# Nanobody design against a winged helix-turn-helix regulator

This site on a winged helix-turn-helix transcriptional regulator from Alicyclobacillus poses a mixed chemical problem. Its helices place the hydrophobic I39 and L40 among the acids D15, E22, E35 and E38, with polar side chains and loop backbone nearby. A binder must cover the nonpolar surface without stranding the polar groups.

Target sequence: MMAAKQTALSERQLDVLNCIKEHVQANGYPPTTREIGEILNMKSTSTVHQHLGRLRDKGYVDWIDGAPRTLRIVK

Starting nanobody: QVQLQESGGGLVQPGGSLRLSCAASGSGATILAMGWYRQAPGKQREQVATITRSGSTNYADSVKGRFTISRDNAKNTVYLQMNSLKPEDTAVYYCNAKWVELGEPLQDSWGQGTQVTVSS

A model of the two together, with the target as the first chain:
Amino acid sequence: MMAAKQTALSERQLDVLNCIKEHVQANGYPPTTREIGEILNMKSTSTVHQHLGRLRDKGYVDWIDGAPRTLRIVK
Amino acid sequence: QVQLQESGGGLVQPGGSLRLSCAASGSGATILAMGWYRQAPGKQREQVATITRSGSTNYADSVKGRFTISRDNAKNTVYLQMNSLKPEDTAVYYCNAKWVELGEPLQDSWGQGTQVTVSS
Repeated sequence: MMAAKQTALSERQLDVLNCIKEHVQANGYPPTTREIGEILNMKSTSTVHQHLGRLRDKGYVDWIDGAPRTLRIVK
Repeated sequence: QVQLQESGGGLVQPGGSLRLSCAASGSGATILAMGWYRQAPGKQREQVATITRSGSTNYADSVKGRFTISRDNAKNTVYLQMNSLKPEDTAVYYCNAKWVELGEPLQDSWGQGTQVTVSS
């Protein structure tokens, strides 16, 4: 049986979630993956995409594939 | 527009310390992240340390444990405390801000650069 803390966000996943929240708050629309990477100074957009996927699997965010700037916070 | 003013560079002996400051100004903009980059002669500019509005930090491996970035949100100012300086830390250090205005894409501003020289 998995403990609840095993499904908690990593430090970097929390950084990504906070980045999305702050960008929406400041600009009125969500950031792109490139913008998240630039703000957090991450090495690649594929790293950002991996974190977004895990956040989606855990129910924190969603988006519409193929539609730009549709990233949003669910929880 | 965000404008940046750097200070605190200079000449220091190996093992010494310096503190860099970068003050940001500009109305209508929200700064989402600030940081320091450096460029040695003949080398590409590299990330040193960054900090987001929420306090998330990222450091280059070469400076971890020696440099500390901090931010004073009330003054829109970031600081880089550089301890245990080595000759290989010699470079021009540039401040960067990543910012937005309502309805505009993410923007970058850069400072003029401040020279840090660690003499052997």

All structures and binding changes here are computed, and none has been checked by measurement. Residues are numbered sequentially along each chain, not by an antibody scheme. Every mutation is in the nanobody, and each variant is compared with the parent sequence, the best design up to that point.

## CDR3 beside target E38 and N27

The first variant, K98R, replaces a lysine that rests against target E38. Predicted binding is weaker, and no reliable pose emerges. Arginine keeps the positive charge, so its broader guanidinium group may be the difficulty.

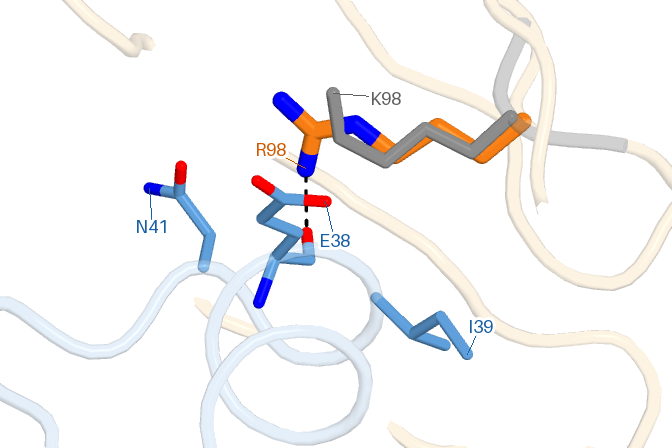
K98R near target E38, I39 and N41, with the old side chain gray, the new one orange and target residues blue. These views use one predicted model apiece and draw its polar contacts as dashes; the text counts only contacts that most of the models share.

E104G removes a glutamate whose backbone hydrogen-bonds to target N27 and Y29. The mutation is predicted to stabilize the complex and joins the parent sequence. Both bonds survive, and binder G103 adds a backbone-to-backbone bond with target N27, although framework Q47 loses its bond to target N41. Shedding a negative charge near an acidic surface plausibly helps.

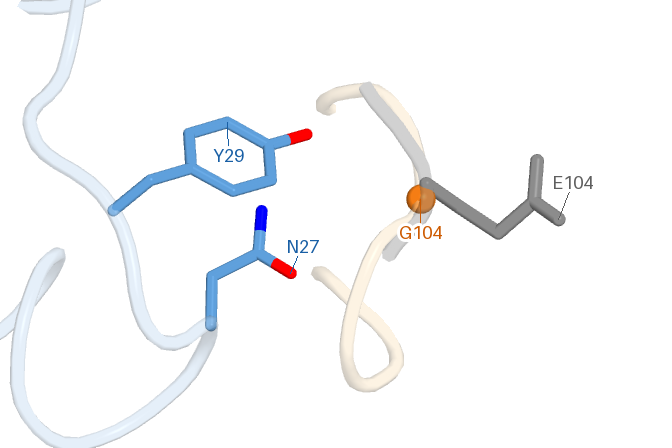
E104G with target N27 and Y29.

Next door, G103E alters the glycine that bonds through its backbone to target N27. Predicted binding weakens. Those bonds persist, so the cost may come from the added acid or from losing glycine's conformational freedom.

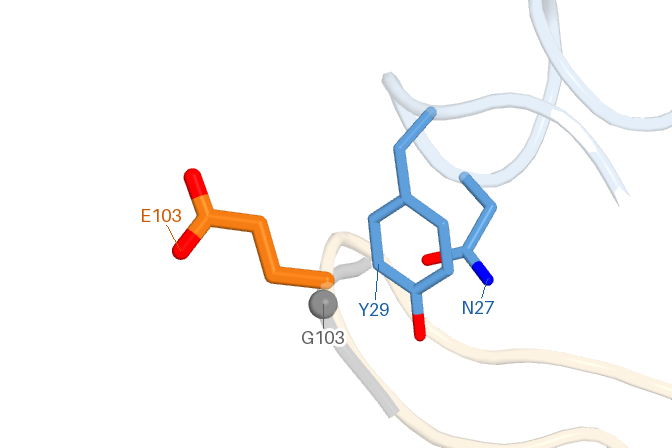
G103E with target N27 and Y29.

## CDR2 and the surface around target D15

T50Q and S54R come together, replacing a threonine that lies against target N41 and a serine with a backbone hydrogen bond to target E22. The pair is predicted to destabilize the complex greatly. No dependable pose is found. Both side chains grow and could crowd the interface, but their effects cannot be separated.

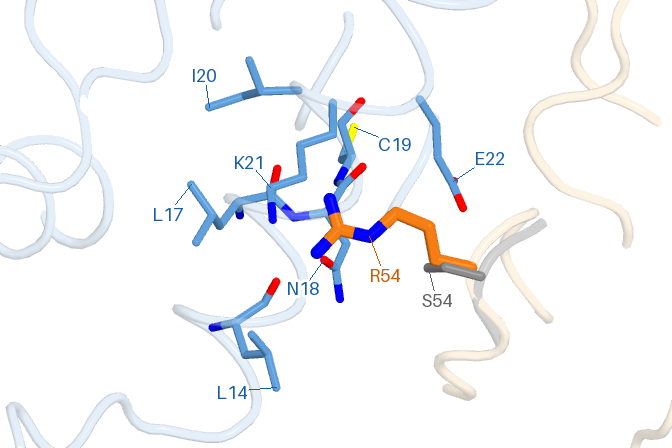
S54R, laid onto the earlier design's pose, beside target L14 and the stretch from L17 to E22.

In S56H, the original serine touches target D15 and hydrogen-bonds to it. Predicted binding is much weaker, again without a trustworthy pose. An imidazole ring probably cannot reproduce the close approach of a small hydroxyl.

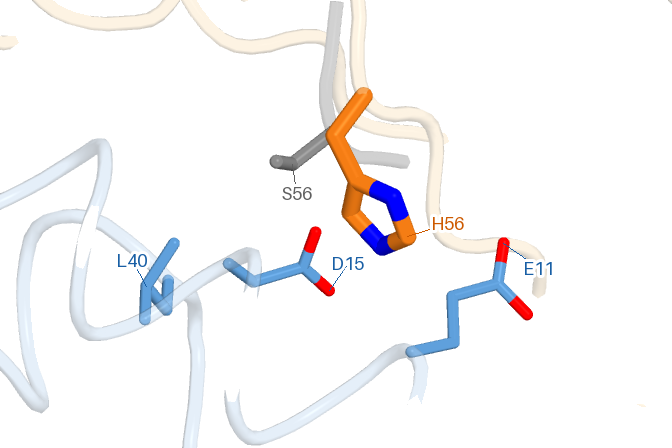
S56H near target E11, D15 and L40.

Another variant combines T52L, at a threonine touching target I39, with G104I, at the glycine whose backbone bonds to target N27 and Y29. Predicted binding is stronger, and both mutations are carried forward. L52 meets target D15 and L40, while I104 keeps only the N27 bond. Binder Q47 regains its bond to target N41 and binder K98 reaches target I39, though binder A33, T50 and S54 lose interactions and binder D108 comes close to the like-charged target E38. Covering L40 is a plausible benefit, but this variant cannot apportion credit.

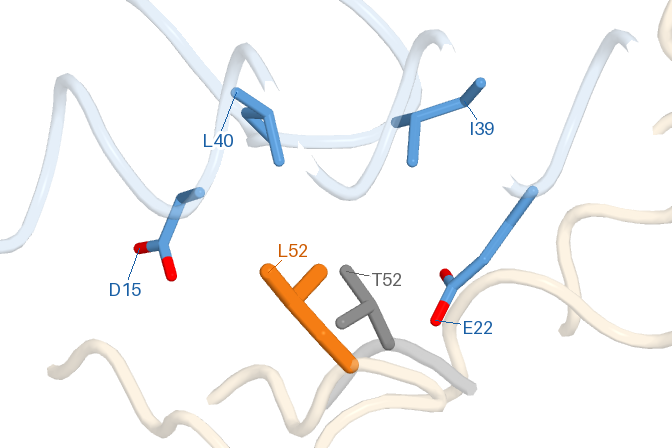
T52L among target D15, E22, I39 and L40.

## CDR3 and CDR1 around target I39 and A26

L106F enlarges a leucine nestled against target E35, E38 and I39. The complex is predicted to be far less stable. Phenylalanine touches the same residues, but binder Q47 loses its bond to target N41. The rigid ring may fit poorly and shift the nanobody.

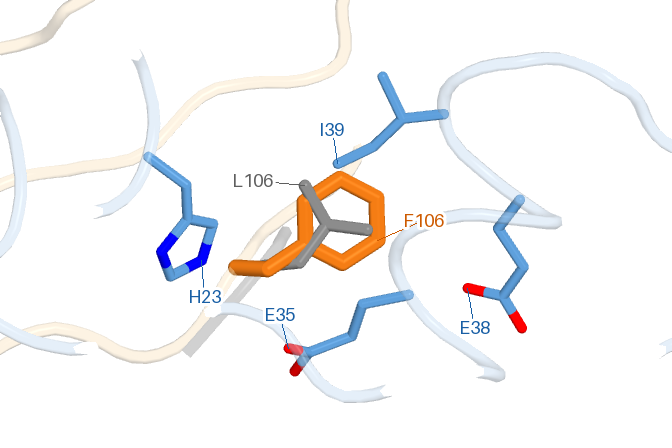
L106F among target H23, E35, E38 and I39.

In CDR1, T30I changes a threonine that sits against target A26. Predicted binding is weaker. Isoleucine also touches A26, so the contacts offer no explanation.

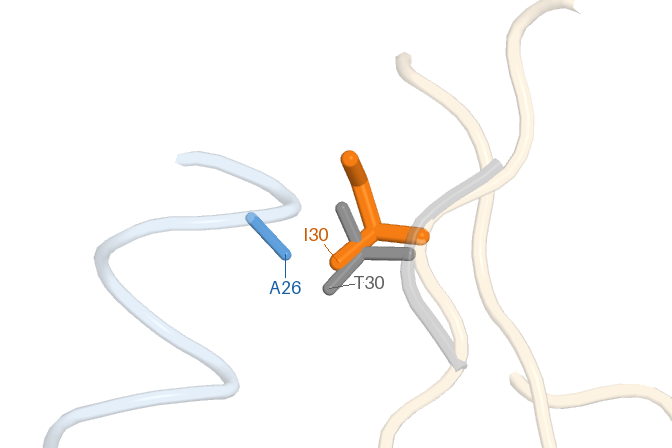
T30I beside target A26.

I104Y puts a ring where isoleucine makes a backbone bond to target N27. This is predicted to destabilize the complex. Tyrosine restores the backbone bond to target Y29, and binder Y37 now touches target N41, so lost contacts are not the evident cause. The ring may simply suit this loop less well.

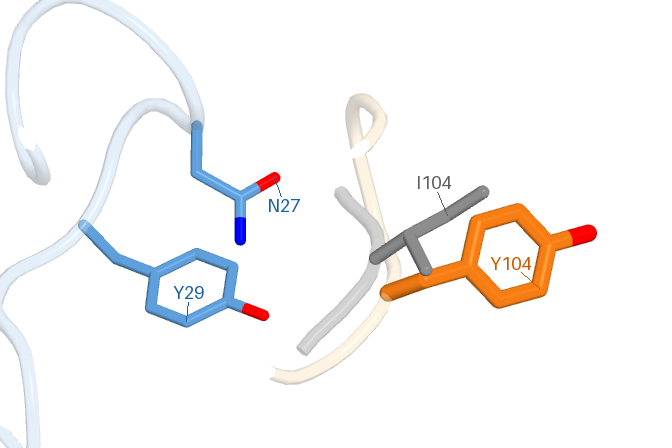
I104Y with target N27 and Y29.

L102R replaces a leucine that only grazes target A26, N27 and G28. Predicted binding strengthens, and R102 enters the parent sequence. It makes a backbone hydrogen bond to target N27, while binder L32 leaves target H23. No salt bridge appears, but arginine may suit a largely exposed position near an acidic surface.

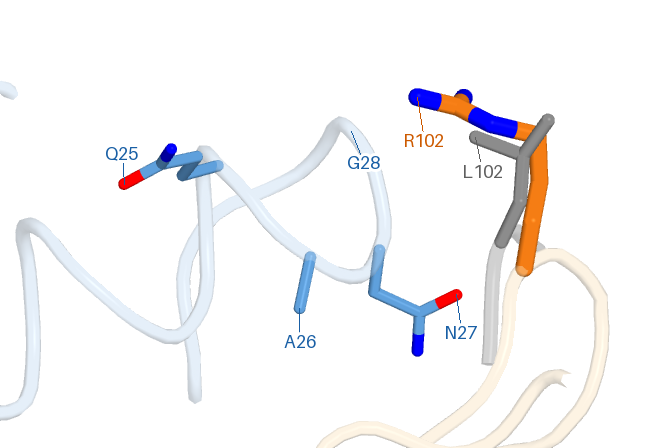
L102R beside target Q25, A26, N27 and G28.

## The rim and center of the contact surface

N58L and E101P change residues that just brush target R12 and N27, respectively. Together they make predicted binding much weaker. L58 settles against target L40, P101 stays marginal, and other contacts rearrange, with binder L32 losing target I39 and binder L106 losing target E38. Proline could distort CDR3, but either mutation might be responsible.

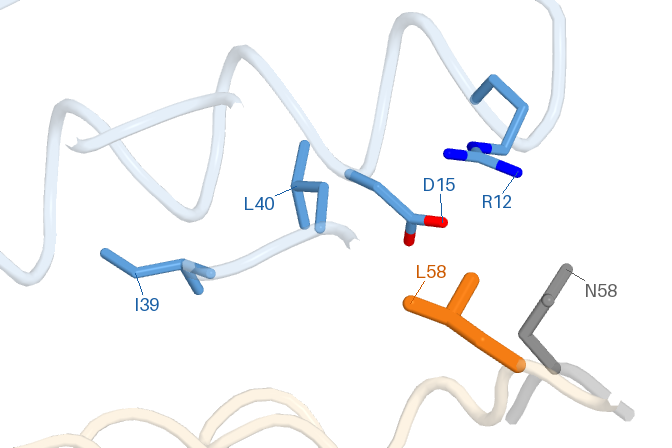
N58L near target R12, D15, I39 and L40.

T30N returns to the threonine against target A26. A large destabilization is predicted. Asparagine keeps that contact and adds a hydrogen bond to the A26 backbone, yet binder L32 trades target I39 for H23. Since isoleucine also fares worse, threonine's combination of small size and polarity may matter.

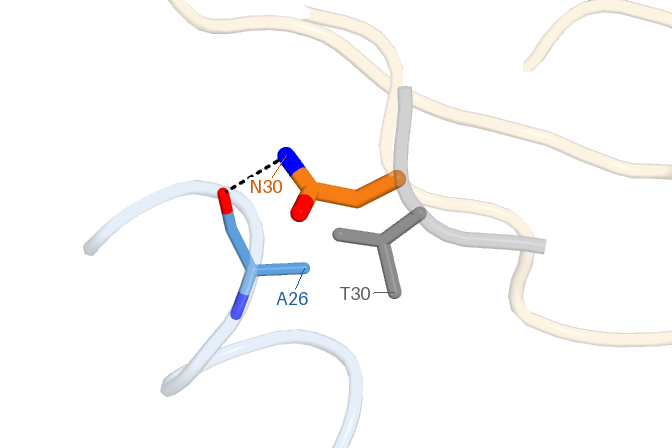
T30N beside target A26.

L106D substitutes an acid for the leucine against target E35, E38 and I39. Predicted binding falls sharply, and the model finds no convincing pose. Aspartate would likely repel both glutamates while covering less of I39.

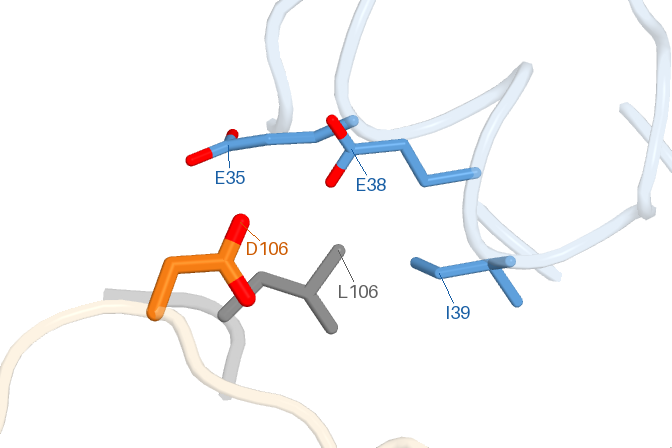
L106D, laid onto the earlier design's pose, with target E35, E38 and I39.

E101V changes, on its own, the glutamate that skims target N27. Predicted binding is essentially unchanged, so E101 stays. Valine is equally peripheral, and minor contacts gained elsewhere bring no net benefit. Removing an acid evidently does not help everywhere.

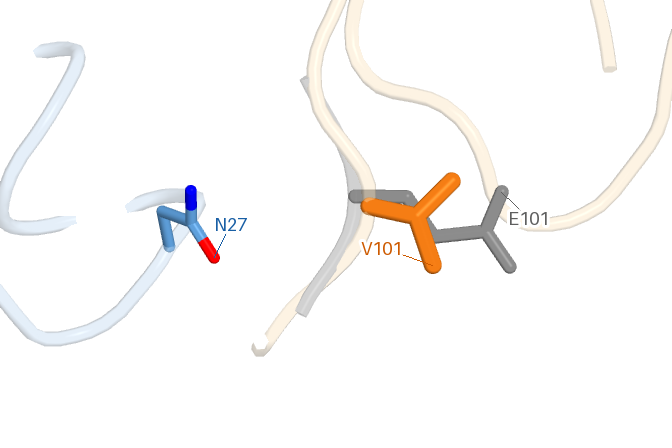
E101V near target N27.

L52S shortens the leucine that lies against target D15 and L40. The mutation is predicted to destabilize the complex. Serine scarcely reaches L40 and binder K98 loses target I39, while gains elsewhere, including a bond from binder S56 to target R12, do not compensate. This supports a packing role for L52, though the comparison is with serine rather than the original threonine.

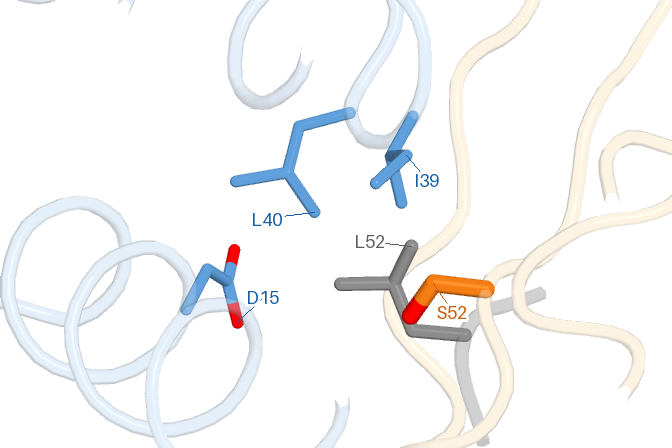
L52S with target D15, I39 and L40.

S54H and S56T replace a serine that lightly touches target N18 and E22 and another that hydrogen-bonds to target D15. Predicted binding stays about level, and the parent sequence is kept. H54 bonds to target D15 and E22 and contacts N18, while T56 retains the D15 bond and reaches target E11. The cost of stripping water from these polar groups may offset the new bonds.

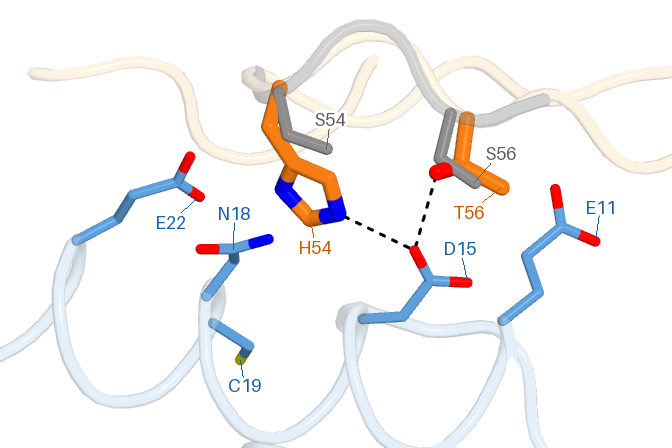
S54H and S56T among target E11, D15, N18, C19 and E22.

## The whole interface

The best design carries T52L, L102R and E104I, the last reached by way of glycine. Its predicted binding is much stronger than that of the starting nanobody, with moderate confidence in the modelled interface.

Final nanobody: QVQLQESGGGLVQPGGSLRLSCAASGSGATILAMGWYRQAPGKQREQVATILRSGSTNYADSVKGRFTISRDNAKNTVYLQMNSLKPEDTAVYYCNAKWVERGIPLQDSWGQGTQVTVSS

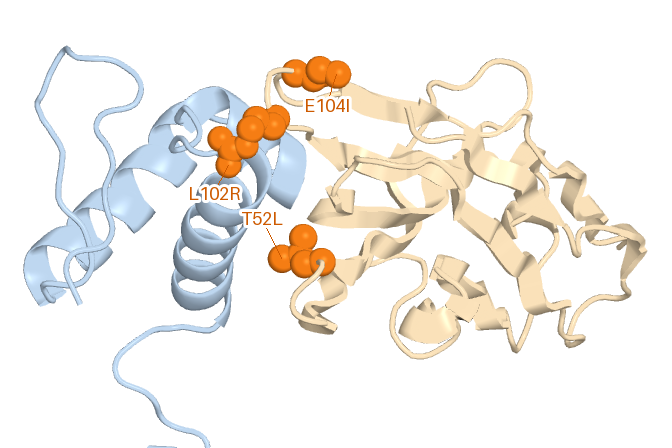
The final complex, with the target pale blue, the binder pale orange and side chains that differ from the start as orange spheres.

The predictions favor aliphatic cover for the target's hydrophobic residues, with binder L106 and L32 on I39 and binder L52 on L40. Beside the target's acids, they favor lysine at binder position 98, near E38, and a small hydroxyl at 56, bonded to D15. Target N27 is held by the backbone of binder residues 102 to 104, where arginine, glycine and isoleucine form the preferred combination. Threonine is favored at binder position 30, against target A26, while binder R53 contacts target E22 and binder Q47 bonds to target N41.

The predictions argue against acids at binder positions 103, 104 and 106, rings at 56, 104 and 106, arginine at 98 and serine at 52. They also caution against judging a mutation by its added hydrogen bonds, which often bring no predicted gain here.